The target is a C2 domain-containing protein from Pentapetalae, and the binder is an 83-residue miniprotein.

Target sequence: MSSDIVNPSPLLKIDIISAQDLASVSHSMRTYAVAWVHPDRKFSTRVDTRGQCNPTWNDKFVFCVDQEFLRRETSAVMVEIYAVHWFRDVLIGTVRVLVSNFAPPSSWPFRRKQLIGMRVVALQVRRPSGRPQGILNVGGTLLDSSMGSKPLYTQ
Starting binder sequence: EIRLQFVIQLPFSQKDETLIVRLLDKNGKIIDEKKAKIGPSSGNIANVSFKVDDADEEDYTVEVSLSKSKYSATFKVEVELED

Predicted starting complex, target first:
């Protein structure tokens, strides 16, 4: 019988990998990123203490999403990048990570059992002013929740 | 053996150049290196594939860089083998 009556919520796995050429807002800058789909449930990376304007975080987040979210062309994971500061952390910039960036391309060979794949996208960081400064490197995979954390791929 | 496939998109690239992708094991040893063209003529997308013999469940590291521009990135790929 059809499986359309049980359609588990897809999982969107996002790797907040690294950034480069971020605006310098302090000496010896320490940074972290905050990511969310819904603003009431935000996730933070670890703080990078060595990279200054070129941090590396390598943190992974899994977002439970629904089919309406995936269908909209404008659906995005929001990312804010902060510098740690003694009084109040300073927003360095934001990125809208469009979910469409992680749809498997048609050339992606999902039928090979031993194929592991990932899409990596370098995205423009926007300052609070709207001016471009810096690049965020993001990895992403859309997962079928019925298969746990395994990637979904198409050929 | 397993095959690791990466689709790398760098939409900010303004000129065609060589993308260099290195695959490292959990100890930081370079297992393989691939080069691909990337830039406006290819839609700023490159596909890179690695064949890994005798793979175990472990984290691999991928290093990406450009031959001319000052861009680089490092990311981890988790491998889980199915029985």

The structures here are computed, not measured, and so is every verdict on binding, which rests on how a structure prediction model judged the interface.

## Step 1: Y71F

The starting design served as the first running best. The edit replaced Tyr71, in a binder loop. Its ring packed against the target's Gln20, Ala122 and Asn137, and it also formed a hydrogen bond with Asn137.

Swapped into the running best, the Y71F change was predicted to impair binding to the target, so Tyr71 stayed. The model no longer placed residue 71 with confidence. Phe keeps the aromatic ring but lacks the hydroxyl, so the likely cost was the polar partner for Asn137.

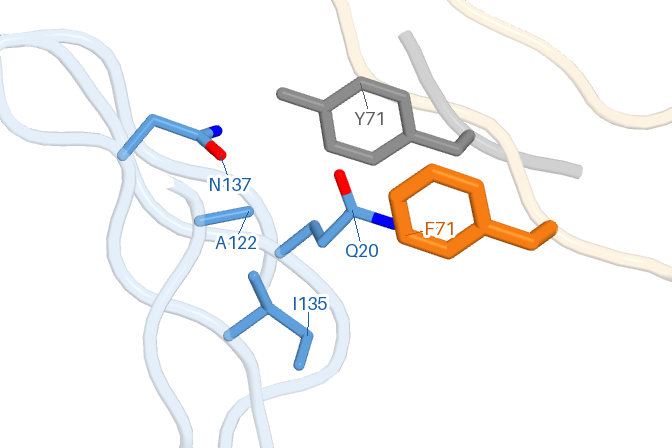
Close-up of Y71F, with the old side chain in gray, the new one in orange and the target's Gln20, Ala122, Ile135 and Asn137 in blue. The close-ups each come from a single predicted structure, whose polar contacts are dashed; the description keeps to bonds found in a majority of the models.

## Step 2: Y71T

The same loop position was edited again, starting from the same Tyr71 and the same contacts with Gln20, Ala122 and Asn137. Thr has a hydroxyl but no ring, and it is much smaller.

Once the Y71T variant was considered, binding of the binder to the target was expected to decrease sharply relative to the running best, and the edit was dropped. Again the model gave no trustworthy position for the new residue. Thr probably offers too little surface to cover what the Tyr ring covered, and its own hydroxyl did not make up for that.

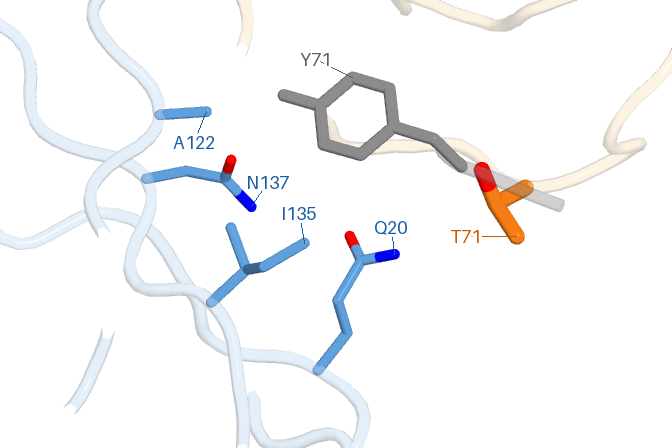
Close-up of Y71T, the variant laid onto the earlier design's pose, with the target's Gln20, Ala122, Ile135 and Asn137.

## Step 3: I45S and E80D

Two edits were made together. Ile45, on the binder's fourth strand, only grazed the target's Arg119. Glu80, in a loop, formed a salt bridge with the target's Lys150.

Binding of this binder to the target, given I45S and E80D, was predicted to stay about level, and neither edit was carried forward. Neither Ser45 nor Asp80 kept a lasting contact with the target. Asp has the same charge as Glu but is shorter, which may be why the salt bridge went. Its loss made little predicted difference, at least in this pairing.

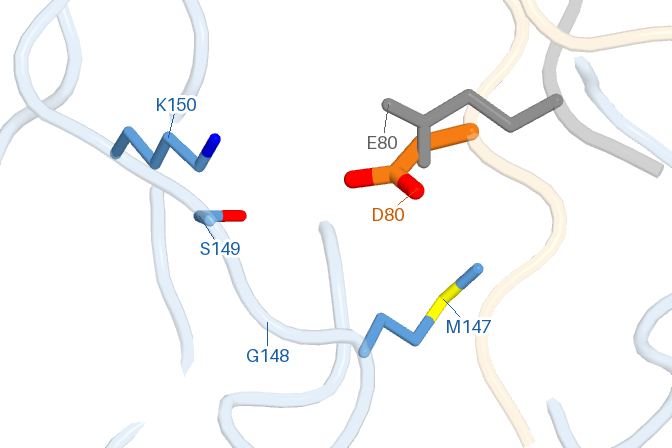
Close-up of E80D, with the target's Met147, Gly148, Ser149 and Lys150.

## Step 4: F6L

Phe6 sits on the binder's first strand, where its side chain packed on the target's Met118. The edit exchanged an aromatic side chain for a smaller, branched one that is still nonpolar.

Binding with F6L was predicted to hold at about the same level, and the running best kept Phe6. Leu6 still packed on Met118. Elsewhere, Val77 of the binder now packed on Met118 too, and Glu78 formed a salt bridge with the target's Lys60. Met118 probably accepts either nonpolar side chain.

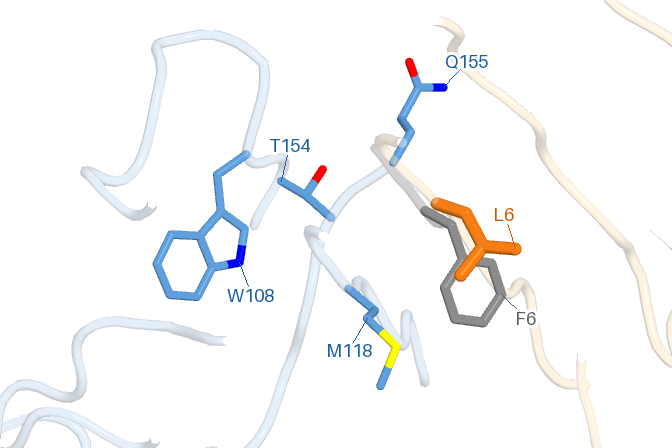
Close-up of F6L, with the target's Trp108, Met118, Thr154 and Gln155.

## Step 5: E1K

Glu1, in the loop at the start of the binder, made only a glancing contact with the target's Gln114. The edit reversed its charge.

Predicted affinity for the E1K variant stayed about the same, and Glu1 was retained. Lys1 touched Gln114 just as lightly. Two contacts elsewhere disappeared: the backbone hydrogen bond from Lys70 to Gln20, and the packing of Ala73 on Asn137. With so little contact at position 1, its charge probably matters little.

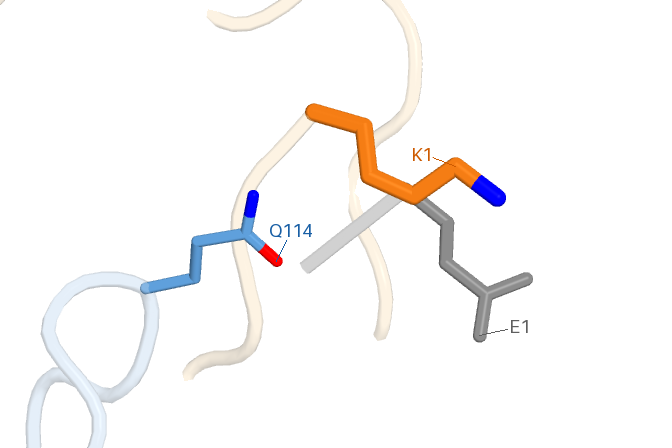
Close-up of E1K, with the target's Gln114.

## Step 6: I2V and L4M

Both edits fell on the binder's first strand. Ile2 lightly touched the target's Gln114, while Leu4 packed on Ile116.

Swapped into the running best, the I2V and L4M changes were together predicted to boost binding to the target, and the pair became part of the new running best. Val2 brushed both Gln114 and Ile116, and Met4 touched Ile116 only lightly. Val77 now packed on Ile116, and the backbone of Ser72 gained a hydrogen bond to Gln20, while Arg3 no longer packed on Leu115. These mixed shifts do not clearly explain the gain, and the edits were not tested apart.

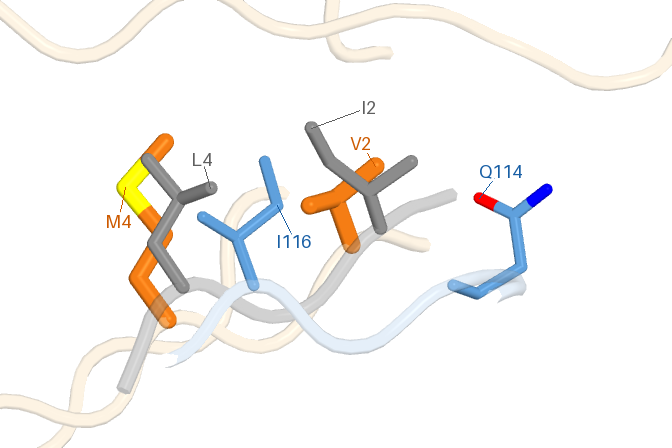
Close-up of I2V and L4M, with the target's Gln114 and Ile116.

## Step 7: R3T

Arg3, on the first strand, was joined to the target's Gln114 and Ile116 by hydrogen bonds between the two backbones. Its side chain had no notable contact in the running best.

Once the R3T variant was considered, binding of the binder to the target was expected to stay about level with the running best, which kept Arg3. The backbone hydrogen bonds remained, and Thr3 also packed on Leu115. The bonds that matter here probably depend little on which of these side chains is present.

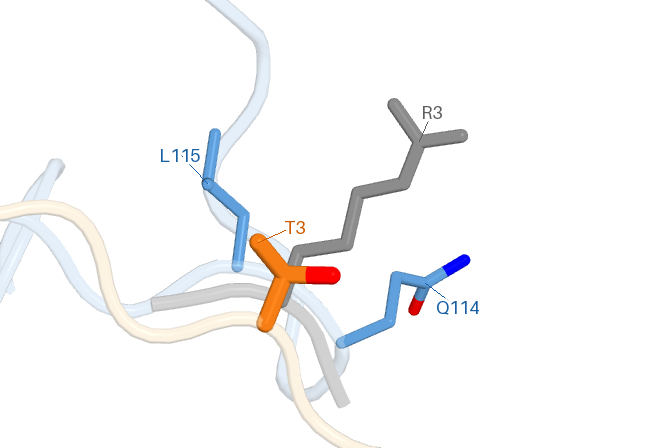
Close-up of R3T, with the target's Gln114 and Leu115.

## Step 8: Q5I

Gln5, also on the first strand, shared backbone hydrogen bonds with the target's Ile116 and Met118, and its side chain packed on Trp108. The edit put a nonpolar side chain in place of a polar one.

Binding of this binder to the target, given Q5I, was predicted to remain roughly level, and Gln5 stayed. Ile5 kept both backbone partners but packed on Leu115 instead of Trp108. One side-chain contact seems to have been traded for another.

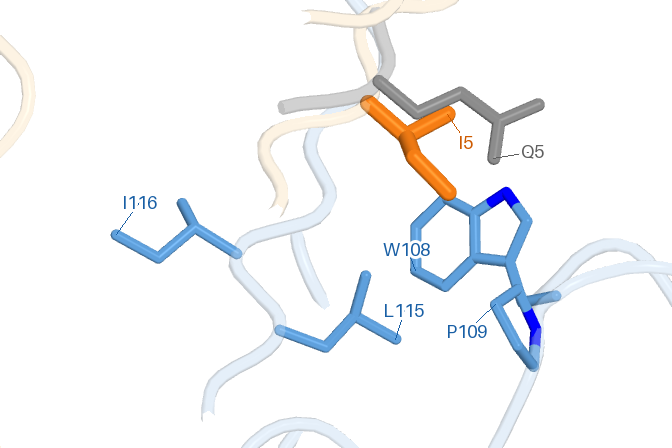
Close-up of Q5I, with the target's Trp108, Pro109, Leu115 and Ile116.

## Step 9: E82S

Glu82, in the loop near the binder's end, packed against the target's Lys113. The edit swapped it for a short, uncharged residue.

Binding with E82S was predicted to hold at about the same level, and the edit was not kept. Ser82 had no lasting contact with the target. The Lys113 contact was probably peripheral, despite the opposite charges of Glu and Lys.

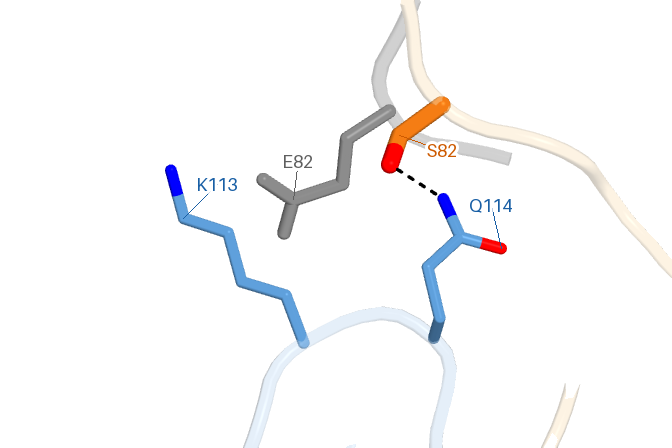
Close-up of E82S, with the target's Lys113 and Gln114.

## Step 10: R3Y and Y71F

Two edits were combined. Arg3 held its backbone hydrogen bonds with the target's Gln114 and Ile116. Tyr71 packed on Ala122, Ile135 and Asn137 and hydrogen-bonded with Asn137.

Predicted affinity for the variant with R3Y and Y71F went down, and both edits were left out. The model was unsure where either new residue belonged. Y71F had also looked unfavorable alone, in an earlier running best, so loss of the hydroxyl may account for some of the drop. The share due to R3Y cannot be separated.

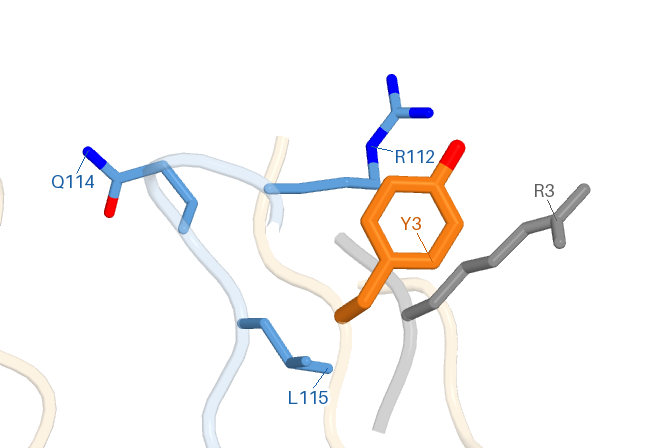
Close-up of R3Y, with the target's Arg112, Gln114 and Leu115.

## Step 11: A73F

Ala73 lies on the binder's sixth strand, where its small side chain packed on the target's Asn137. The edit introduced a large aromatic ring.

Swapped into the running best, the A73F change was predicted to boost binding to the target by a large margin, and Phe73 entered the new running best. It packed on Ile17 and Val120 as well as Asn137. The larger nonpolar side chain likely covered target surface that Ala was too small to reach.

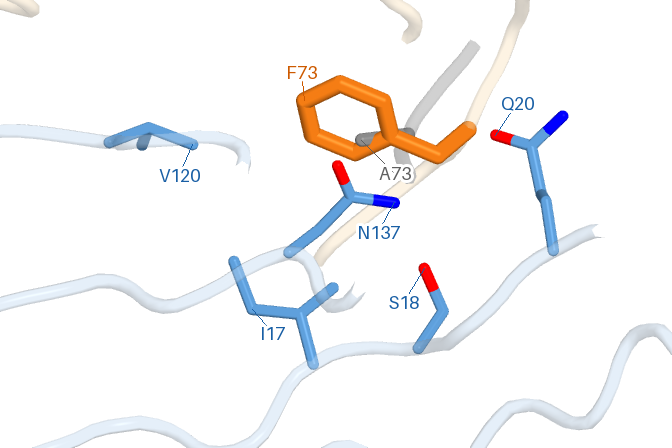
Close-up of A73F, with the target's Ile17, Ser18, Gln20, Val120 and Asn137.

## Step 12: S72K

Ser72, next to Phe73 on the sixth strand, came only lightly into contact with the target's Gln20. The edit brought in a long, positively charged side chain.

Once the S72K variant was considered, binding of the binder to the target was expected to stay about level with the running best, so Ser72 remained. Lys72 had the same faint contact with Gln20. The added length and charge seem to have found no useful partner.

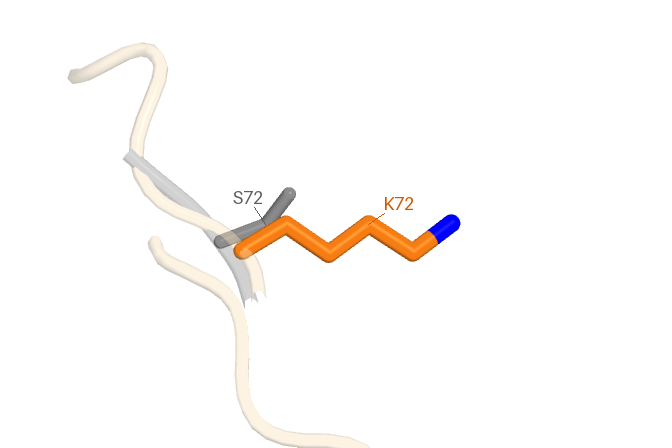
Close-up of S72K, where no target residue is close enough to be drawn.

## Step 13: P11K

Pro11, in the loop after the first strand, packed on the target's Ala122. The edit replaced its compact ring with a long, charged side chain.

Binding of this binder to the target, given P11K, was predicted to rise, and Lys11 joined the running best. It formed a hydrogen bond with Asn101, packed on Val121 and Leu123, and shared a backbone hydrogen bond with Ala122. Lys probably helps by combining length with a polar end, and it lacks Pro's constraint on backbone hydrogen bonding.

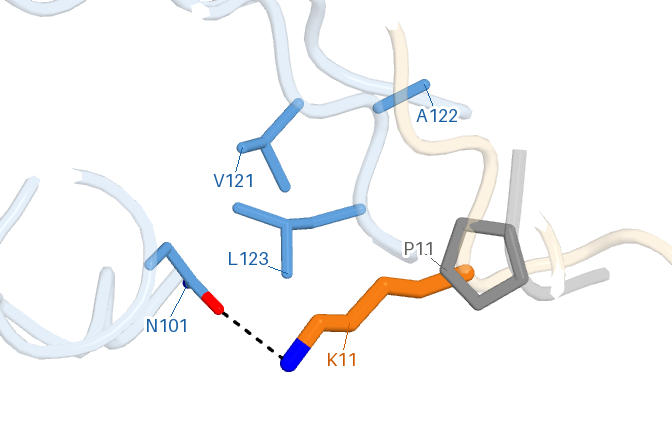
Close-up of P11K, with the target's Asn101, Val121, Ala122 and Leu123.

## Step 14: Q5L

Position 5 was edited again. In this running best, Gln5 was held by its backbone hydrogen bonds with the target's Ile116 and Met118.

Binding with Q5L was predicted to hold at about the same level, and Gln5 was kept. Leu5 preserved both backbone partners, and Phe12 of the binder now packed on Gln124. As with Ile, the backbone pairing probably counts for more than the side chain.

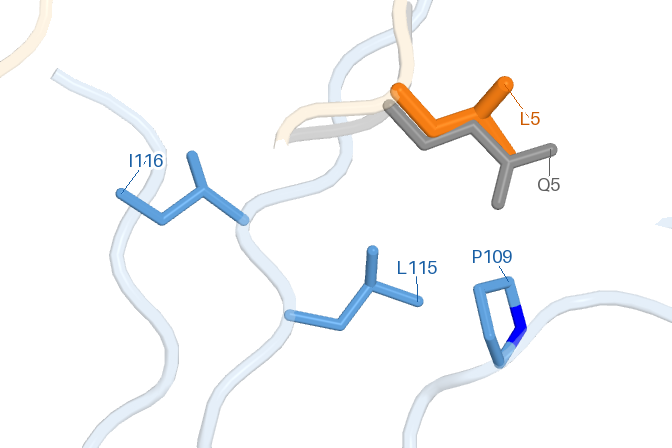
Close-up of Q5L, with the target's Pro109, Leu115 and Ile116.

## Step 15: S72T

Ser72 still met the target's Gln20 only lightly. Thr keeps the hydroxyl and adds a methyl group.

Predicted affinity for the S72T variant stayed about the same, and the edit was not adopted. Thr72 touched Gln20 no more firmly, while Lys11 stopped packing on Leu123. A small change at a position with little contact probably had little to act on.

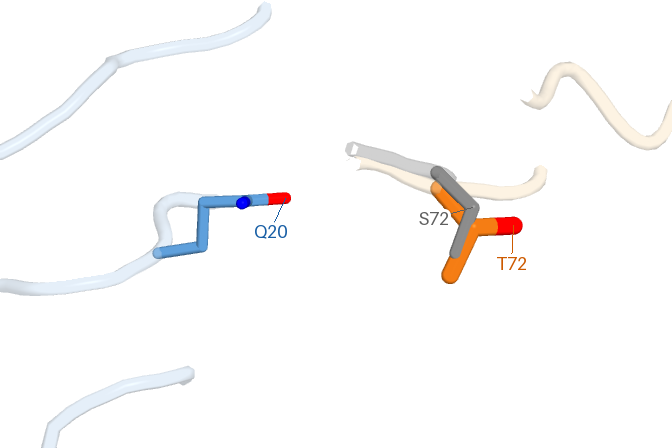
Close-up of S72T, with the target's Gln20.

## Step 16: E78D

Glu78, on the sixth strand, just brushed the target's Ile116. The edit shortened the side chain and kept its negative charge.

Swapped into the running best, the E78D change was predicted not to alter binding to the target appreciably, and Glu78 stayed. Asp78 brushed Ile116 in the same way, and Phe12 gained packing on Gln124. Ile116 is nonpolar, so it offers neither acid a charged partner.

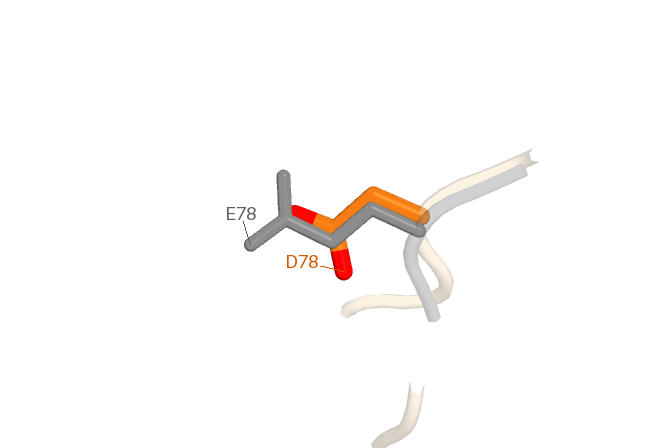
Close-up of E78D, where no target residue is close enough to be drawn.

## Step 17: F12T and Y71F

Two loop edits were made together. Phe12 packed on the target's Ala122 and Ile135. Tyr71 packed on Gln20, Ile135 and Asn137 and hydrogen-bonded with Asn137.

Once the variant with F12T and Y71F was considered, binding of the binder to the target was expected to decrease relative to the running best, which therefore stood. Thr12 packed on Leu123, Gln124 and Ile135, while Phe71 kept Gln20 and Ile135 but lost both contacts with Asn137. The missing hydroxyl at position 71 is again a likely factor, though the effect of F12T remains unknown.

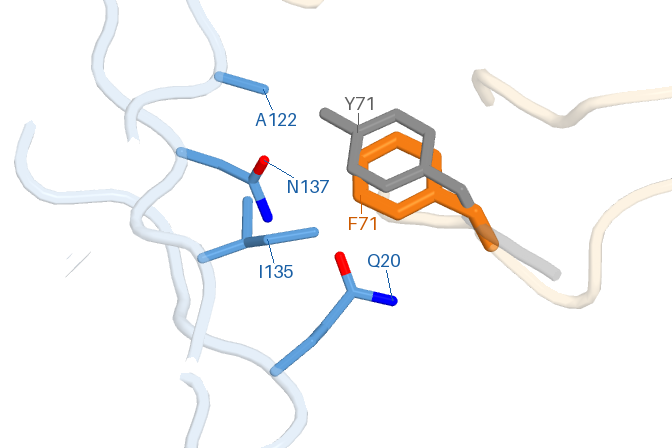
Close-up of Y71F, with the target's Gln20, Ala122, Ile135 and Asn137.

## The best design and what the target wants

The overall best was the running best from step 13, which carries I2V, L4M, A73F and P11K. It was predicted to bind far better than the starting design.

Final binder sequence: EVRMQFVIQLKFSQKDETLIVRLLDKNGKIIDEKKAKIGPSSGNIANVSFKVDDADEEDYTVEVSLSKSKYSFTFKVEVELED

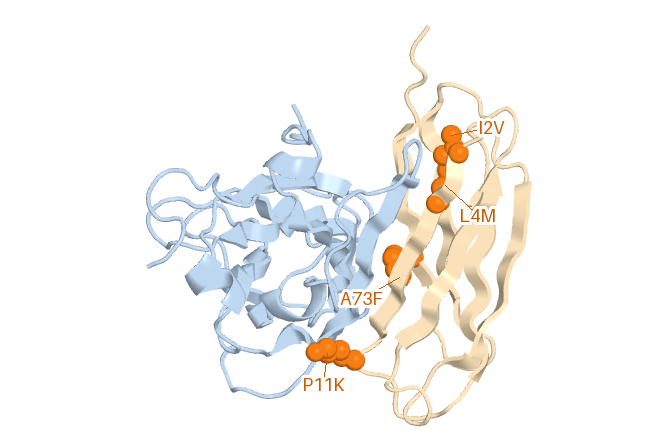
The whole final complex, with the target in pale blue, the binder in pale orange and the side chains that differ from the start shown as orange spheres.

The predictions favor a binder whose first strand pairs backbone to backbone with the target strand running from Ile116 to Ala122. Along that strand, side chains at some positions look replaceable: Thr served about as well as Arg at position 3, and Ile or Leu as well as Gln at position 5. Position 6 needs a nonpolar side chain to meet Met118, and either Phe or Leu appears to do.

Position 73 favors a large aromatic side chain over Ala, to cover Ile17, Val120 and Asn137. Position 71 favors Tyr, which offers both a ring and a hydroxyl near Asn137. Phe did worse there each time, though only once on its own, and Thr did far worse. Position 11 favors a long side chain with a polar end, such as Lys, over Pro.

Val2 and Met4 are worth keeping as a pair, since their separate effects are unknown. The cases against Tyr3 and Thr12 are also unsettled, because each was tried only alongside Y71F.

The main things to avoid are removing the Tyr71 hydroxyl or ring and leaving a small residue at position 73. Edits at positions 1, 72, 78 and 82, where contact was slight or peripheral, are predicted to change little.